A binder for this site on a DUF86 domain-containing protein from Cyanobacteriota faces a mixed surface. Leucine, isoleucine and valine side chains lie among charged groups, across helices and a connecting loop. Covering nonpolar surface is generally favorable, but taking water away from a charge is costly unless a partner replaces it.

Target sequence: MERDKQSILDIVDSIHLIFEYLQSTNWENFEQNTKDQDAVIRRLTIIGEATKRLSHEFRSRNPEIPWRKMAGLRDIIVHEYDDLKLDIIRQIIEVELPAVLQSLQPLLPPPPENQSND

Starting design, a 69-residue minibinder: MTAEERHHALADRLVAEVAREGATPEETREVRMMMGGMIDMFLDTMPAAELRDNLRRVVEGWRRKAAAR

Co-folded model of the target and the binder:
């Protein structure tokens, strides 16, 4: 379905943006920058919401993808209480999201040809 | 009992502690939701002792907020 494909693209785009945010900084600077933290939290929320919008049919046809894990991203990030939240975000970014992104690759269209301006 | 069932049993016990200590129904639901999300997210990738410690840290966070009221 076209809507399910858009939700997958939204998820993948959000994961890539999180990685881009962290590529130009280090964890220590991230811990001191609430603006960057809020941006990452917003992207994690988008991933959870987009996953919940996927049709039952689409999820059933792709049972190897950890849909429950992905949908739960919002549930974990409820309050900004202390170092626990930052520890959890770090584990998600460093361990869970790379594995999620890898599992989504077969669903993505092939990349465009990279000789668009010759 | 599976590891998943053990972690949910711990979460239920911890939520009961929170309720006995005066958490509102909304706070109780929030705490349980966070714990469920952590179990769903980390069961297969985080060492079990670490996951259990993180569930307990959720309760400690609630306790600090409640004490500040």
């Amino acid at each position: 379905m076209e809507r399910d494909k858009q939700s997958i693209l939204d998820i993948v785009d959000s994961i890539h943006l999180i990685f881009e945010y962290l590529q130009s900084t280090n964890w220590e600077n991230f811990e001191q920058n609430t603006k960057d933290q809020d941006a990452v939290i917003r992207r994690l929320t988008i991933i959870g919401e987009a996953t919940k919008r996927l049709s039952h049919e689409f999820r059933s046809r792709n049972p190897e993808i950890p849909w429950r894990k992905m949908a739960g991203l919002r549930d974990i990030i409820v309050h900004e209480y202390d170092d626990l939240k930052l520890d959890i975000i770090r584990q998600i970014i460093e361990v869970e999201l790379p594995a999620v992104l890898q599992s989504l690759q077969p669903l993505l269209p092939p990349p465009p040809e990279n000789q668009s301006n010759d | 009992m599976t590891a998943e069932e053990r972690h949910h049993a711990l979460a239920d016990r911890l939520v009961a502690e929170v309720a006995r200590e005066g958490a509102t129904p909304e706070e109780t639901r929030e705490v349980r939701m966070m714990m469920g999300g952590m179990i769903d997210m980390f069961l297969d990738t985080m060492p079990a002792a670490e996951l259990r410690d993180n569930l307990r840290r959720v309760v400690e966070g609630w306790r600090r907020k409640a004490a500040a009221r």

All structures and changes in binding described here are predicted, not measured.

At the start, the binder's second helix lays M38, M41 and F42 against a patch that includes the target's L73, I76, L84, I88 and I92. In the following loop, binder T45 hydrogen-bonds to target E96, while R57 in the third helix pairs with target D87. Mutations always refer to the binder.

Q: Is M34F, in the second helix, predicted to improve binding, or is it a liability?

A: Neither; it is predicted to be neutral. The methionine only grazes target D75 and I76, whereas the phenylalanine rests against I76, H79 and Y81. Binder T45 also reaches target V95, but binder M33 loses its contact with target D75. The gains and the loss may offset each other, and the starting design stays.

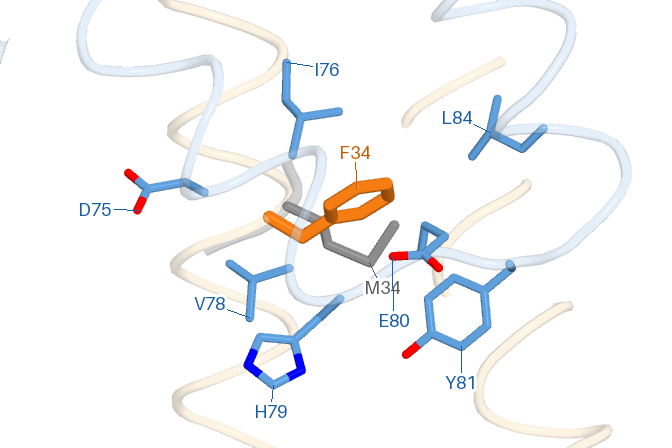
M34F beside target I76, H79 and Y81, with the old side chain in gray, the new one in orange and target residues in blue. Dashes in these pictures mark polar contacts in a single prediction; the description keeps to bonds found in a majority of the models.

Q: True or false: M33R/M34F, at adjacent positions in the second helix, changes predicted binding very little.

A: False; predicted binding improves. Where M33 simply lies against target D75, arginine adds a salt bridge to it and touches V78. Binder F34 now meets target I76, H79 and L84. Since M34F alone is neutral, the arginine appears to make the difference in this pairing, plausibly by giving the aspartate a charged partner. Both mutations are carried forward.

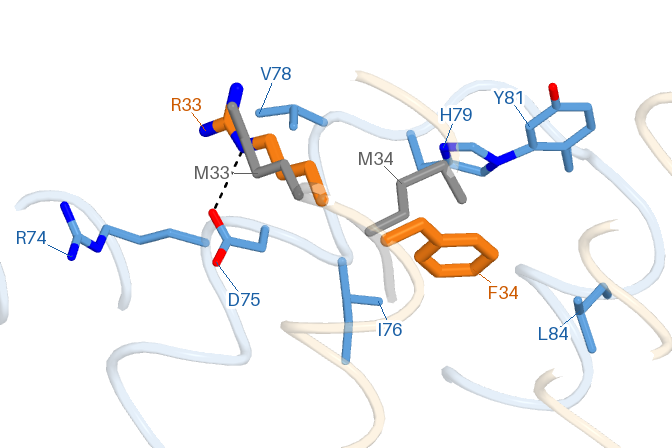
M33R/M34F near target D75, I76, V78, H79 and L84.

Q: With F34Y/N54V, in the second and third helices, would the binder be expected to lose grip?

A: Yes, its modelled grip loosens. Tyrosine keeps the ring's contacts with target I76 and H79 but trades L84 for Y81. Valine settles against target I88, where asparagine only brushes L84 and I88. The added hydroxyl or the valine's modest helix-forming tendency could be responsible, and this candidate cannot separate them. Neither mutation is kept.

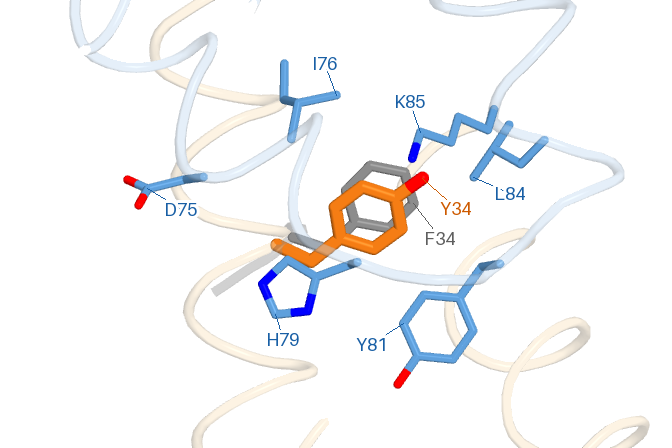
F34Y near target I76, H79, Y81 and L84.

Q: Does E30L, in the second helix, help predicted binding or hinder it?

A: It hinders predicted binding and is dropped. The glutamate sits just within reach of target H79, while leucine finds no consistent partner. Binder V58 gains a contact with target Y81, so the contacts offer little explanation. A polar side chain may simply suit this edge of the interface better.

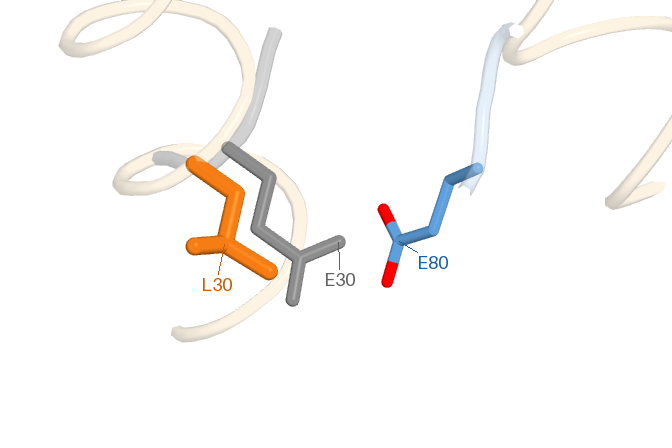
E30L with target E80.

Q: True or false: compared with the best design so far, the loop mutation T45R makes little difference to computed binding.

A: False; computed binding deteriorates. Threonine both touches and hydrogen-bonds to target E96. Arginine forms a salt bridge with E96 but brings its positive charge close to target K69. Binder D44 gains a similar mixture, pairing with K69 while approaching the like-charged E96, and binder M41 loses a backbone hydrogen bond to K69. With opposite target charges so close together, a small neutral group seems the better fit, and T45 stays.

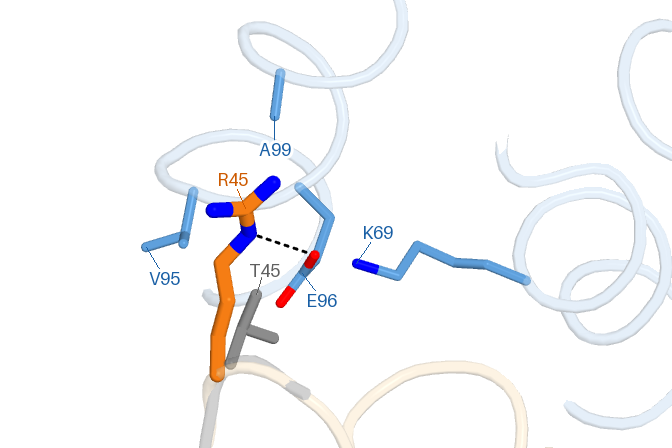
T45R near target K69, V95 and E96.

Q: If G37W were made in the second helix, would the modelled grip weaken?

A: No, it is predicted to tighten. Glycine, with no side chain, hardly reaches target G72, D75 and I76. Tryptophan lies against D75, I76 and I88 and hydrogen-bonds to the backbone of G72, apparently filling vacant space. Binder M41 gains contact with target G72, and binder T45 with target V95. The improvement comes even though binder R33 lets go of target D75, salt bridge included, and binder F34 leaves target I76. G37W joins M33R/M34F in the best design so far.

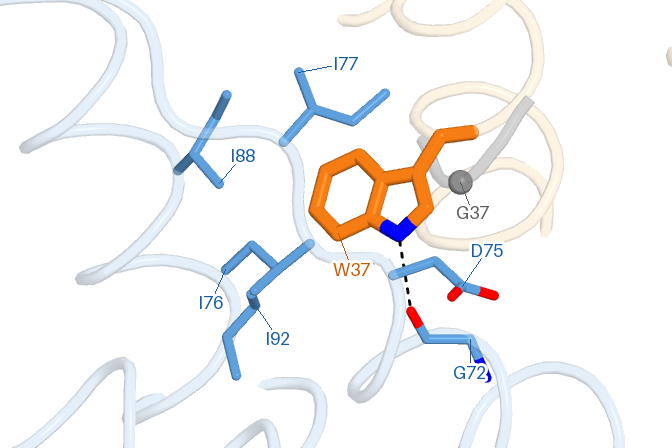
G37W near target G72, D75, I76 and I88.

Q: Is F42R/V58M, in the second and third helices, a predicted asset or a liability?

A: It is a large predicted liability and is discarded. Beforehand, F42 contacts target I88, Q91, I92 and E96, and V58 touches target Y81. The candidate cannot be placed reliably on the target, so its contacts are unknown. Putting a charge against the isoleucines is a plausible cause, although V58M may contribute.

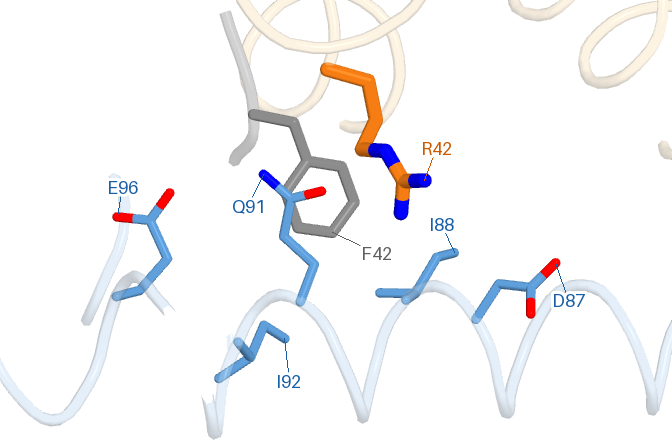
F42R near target I88, Q91, I92 and E96.

Q: True or false: F42L, in the second helix, leaves predicted binding much as it is.

A: False; predicted binding falls sharply. Leucine retains target I88 but no longer reaches Q91, I92 or E96, and binder T45 slips off target V95. Being nonpolar is apparently not enough here, and the breadth of the aromatic ring seems to matter. F42 stays.

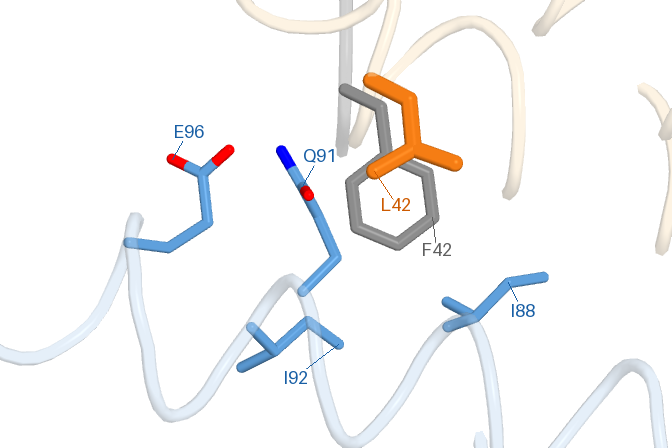
F42L near target I88, Q91, I92 and E96.

Q: Would M46K, in the loop after the second helix, be expected to loosen the binder's hold?

A: Yes, the computed hold loosens, so M46 is retained. Both side chains lie against target Q91, and the contacts do not account for the difference. One possibility is that lysine's charge loses some water without finding an opposite charge in return.

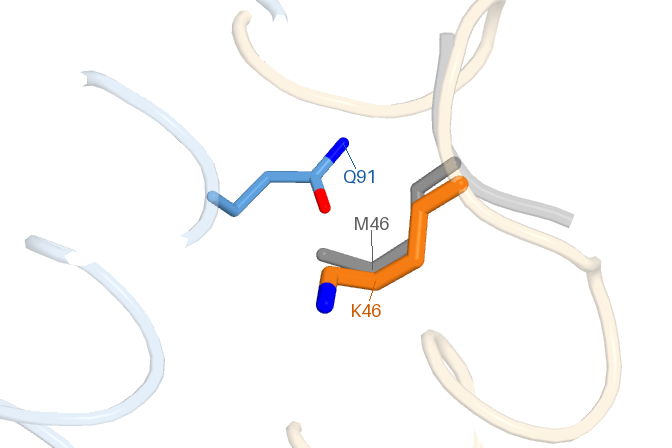
M46K beside target Q91.

Q: Does F34M/W37G, which restores the starting residues at these second-helix positions, improve predicted binding or harm it?

A: It greatly harms predicted binding. In the best design so far, F34 touches target I77, H79, Y81, L84 and I88; methionine instead meets I76, V78 and L84. Glycine gives up the tryptophan's packing and its hydrogen bond to target G72. Binder M41 and T45 lose target G72 and V95, respectively, while binder R33 returns to target D75 but also nears the positive R74. The loss cannot be divided between the mutations, and both rings stay.

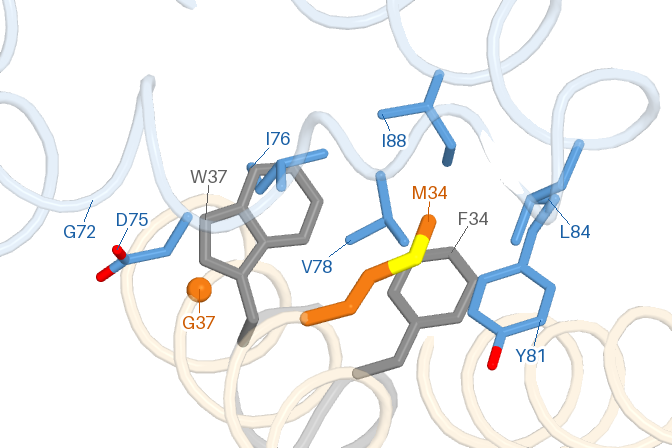
F34M/W37G near target G72, D75, I76, V78 and L84.

Q: True or false: T45R/R57F, in the loop and third helix, has little effect on modelled binding.

A: False; modelled binding becomes far worse, and no dependable bound arrangement emerges. The mutations remove the threonine that hydrogen-bonds to target E96 and the arginine that forms salt bridges with target D83 and D87. Phenylalanine cannot pair with those acids, which may add to the cost seen earlier for T45R, though that was in a design lacking W37. The pair is set aside.

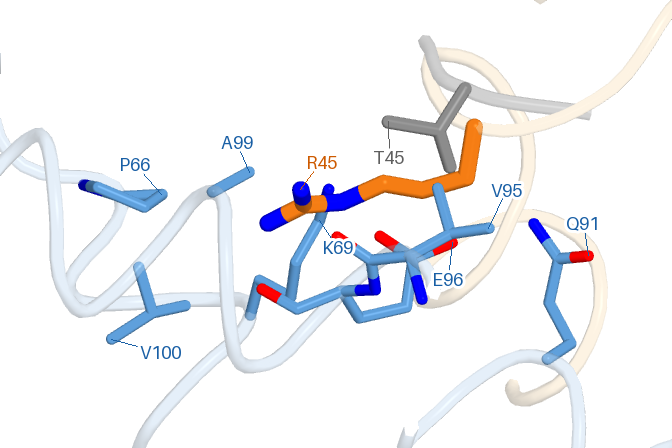
T45R, with the variant laid onto the earlier design's pose, near target K69, V95 and E96.

Q: Is the loop mutation M46H expected to benefit binding, or is it a drawback?

A: It is a severe predicted drawback. Methionine rests on target Q91, but the histidine candidate's placement is too uncertain to compare contacts. Taken with M46K, this suggests that the position prefers a flexible nonpolar side chain to a polar one. Methionine remains.

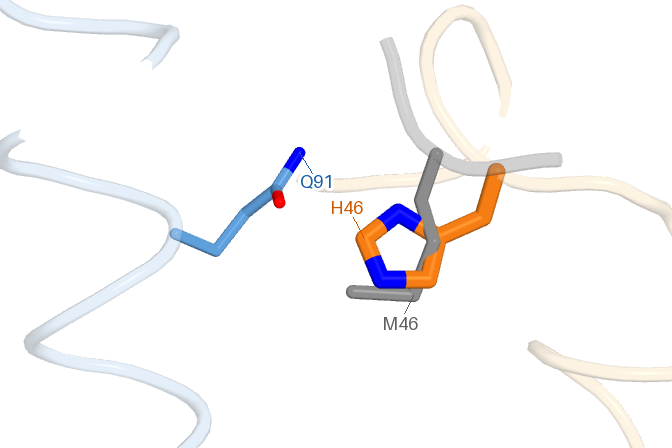
M46H beside target Q91.

Q: If M41F were made in the second helix, would the predicted grip slacken?

A: Yes, it is predicted to slacken greatly. Methionine fits against target K69, G72 and L73. Phenylalanine keeps K69 and L73, leaves G72, reaches I92 and E96, and makes a backbone hydrogen bond to K69. Meanwhile, binder F42 loses those same I92 and E96 contacts, and binder T45 loses target V95. The rigid ring seems to gain its place at its neighbor's expense, and M41 is kept.

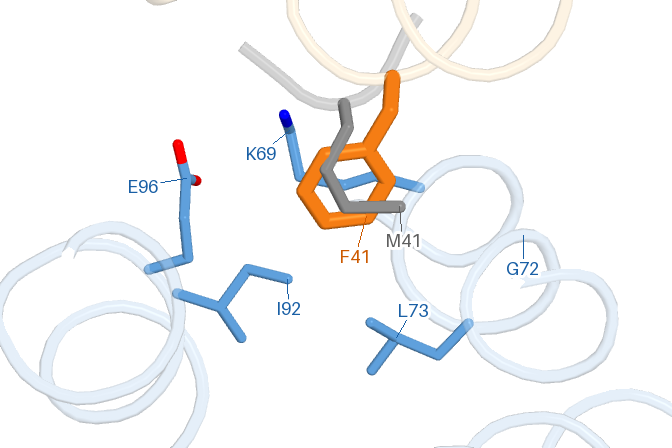
M41F near target K69, G72, L73, I92 and E96.

Q: True or false: computed binding hardly changes with F42N in the second helix.

A: False; computed binding deteriorates badly, and the mutation is rejected. The ring spanning target I88, Q91, I92 and E96 gives way to a short polar amide, and no trustworthy bound structure results. As with leucine and the arginine-containing candidate, the likely problem is the loss of a broad nonpolar face.

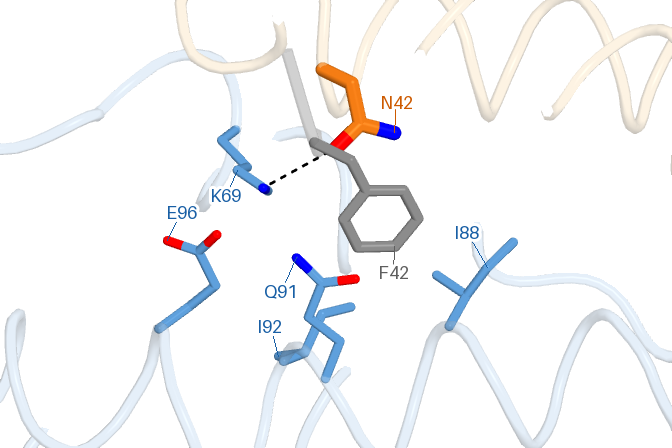
F42N near target I88, Q91, I92 and E96.

Q: Does V15A, in the first helix, strengthen predicted binding or weaken it?

A: Neither; the prediction is about the same. Neither valine nor alanine makes lasting contact with the target, which probably explains why shortening this side chain is tolerated. The mutation is not adopted.

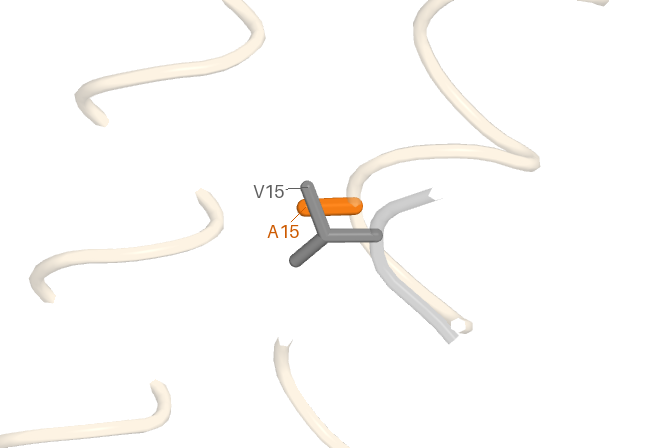
V15A, with no target residue close enough to be drawn.

Q: True or false: compared with the best design so far, L43G in the loop changes predicted binding very little.

A: True, and the design stays as it is. Position 43 has no stable target contact before or after. Binder R64 gains a salt bridge with target D83, and binder D44 pairs with target K69 while approaching the like-charged E96. New salt bridges in a model evidently need not bring a net gain.

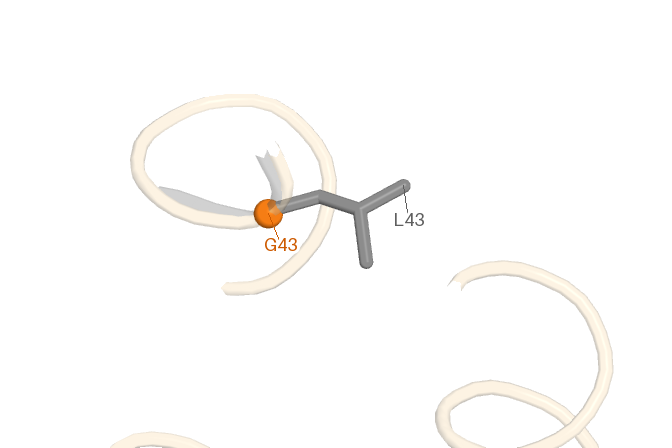
L43G, with no target residue near enough to appear.

Q: Would W37F, in the second helix, be expected to cost the binder some grip?

A: Yes, its predicted grip loosens. Phenylalanine still covers target D75, I76 and I88 and also rests on G72 and L73, while binder M41 exchanges target G72 for I92. However, phenylalanine lacks tryptophan's ring NH, and the hydrogen bond to the target's G72 backbone disappears. That bond, the larger ring or both probably explain the preference for W37, which is retained.

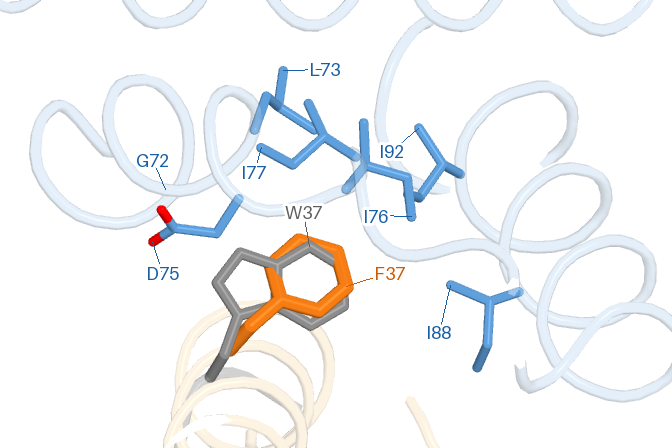
W37F near target G72, L73, D75, I76 and I88.

Q: Is R33I/R57Q, in the second and third helices, predicted to improve binding, or is it a liability?

A: It is a major predicted liability and is not kept. Position 33 has no persistent target contact here as either arginine or isoleucine. Glutamine at 57 still touches target L84, as binder V58 now does, but the salt bridges to target D83 and D87 are gone. Their loss is the most visible explanation, although an effect of R33I cannot be excluded.

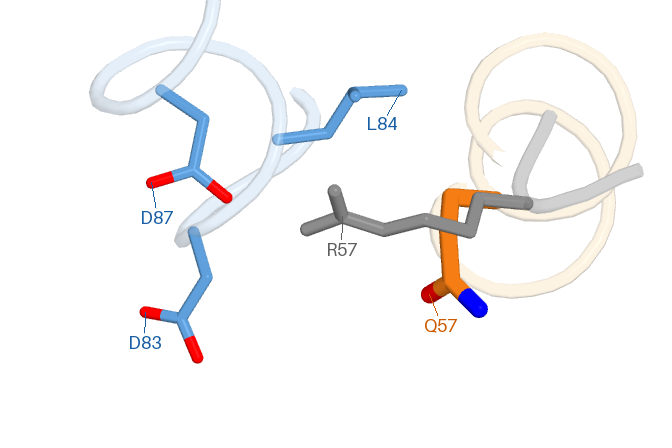
R57Q near target D83, L84 and D87.

The best design overall carries M33R/M34F/G37W. It is predicted to bind far better than the starting design, and its interface is modelled with confidence.

Final sequence: MTAEERHHALADRLVAEVAREGATPEETREVRRFMGWMIDMFLDTMPAAELRDNLRRVVEGWRRKAAAR

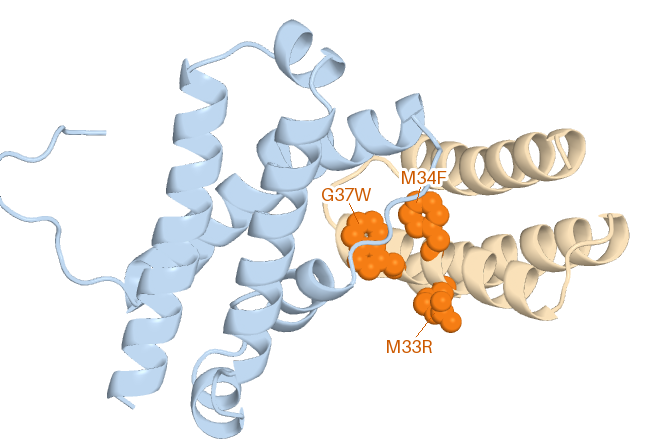
The whole final complex, with the target in pale blue, the binder in pale orange and the side chains of M33R/M34F/G37W as orange spheres.

The predictions favor a binder whose second helix covers the target's nonpolar patch with closely matched shapes. Position 37 does best with tryptophan, which combines a broad ring with a hydrogen bond to the backbone of target G72. Position 42 favors phenylalanine against target I88 and I92, with a flexible methionine beside it at 41. Binder F34 covers the target loop around H79 and Y81, although it brings no predicted gain alone. Adding R33 helps, but its salt bridge does not persist once W37 is present.

Around this core, the predictions favor a small hydrogen-bonding threonine at 45 facing target E96, and methionine at 46 against target Q91. They also suggest keeping a positive charge at 57 for target D83 and D87, though that evidence comes only from paired mutations. They argue against shrinking the rings at 37 or 42, crowding position 41 with another ring, replacing the glutamate at 30 with leucine, putting lysine or histidine at 46, or placing a positive charge at 45 beside the target's K69.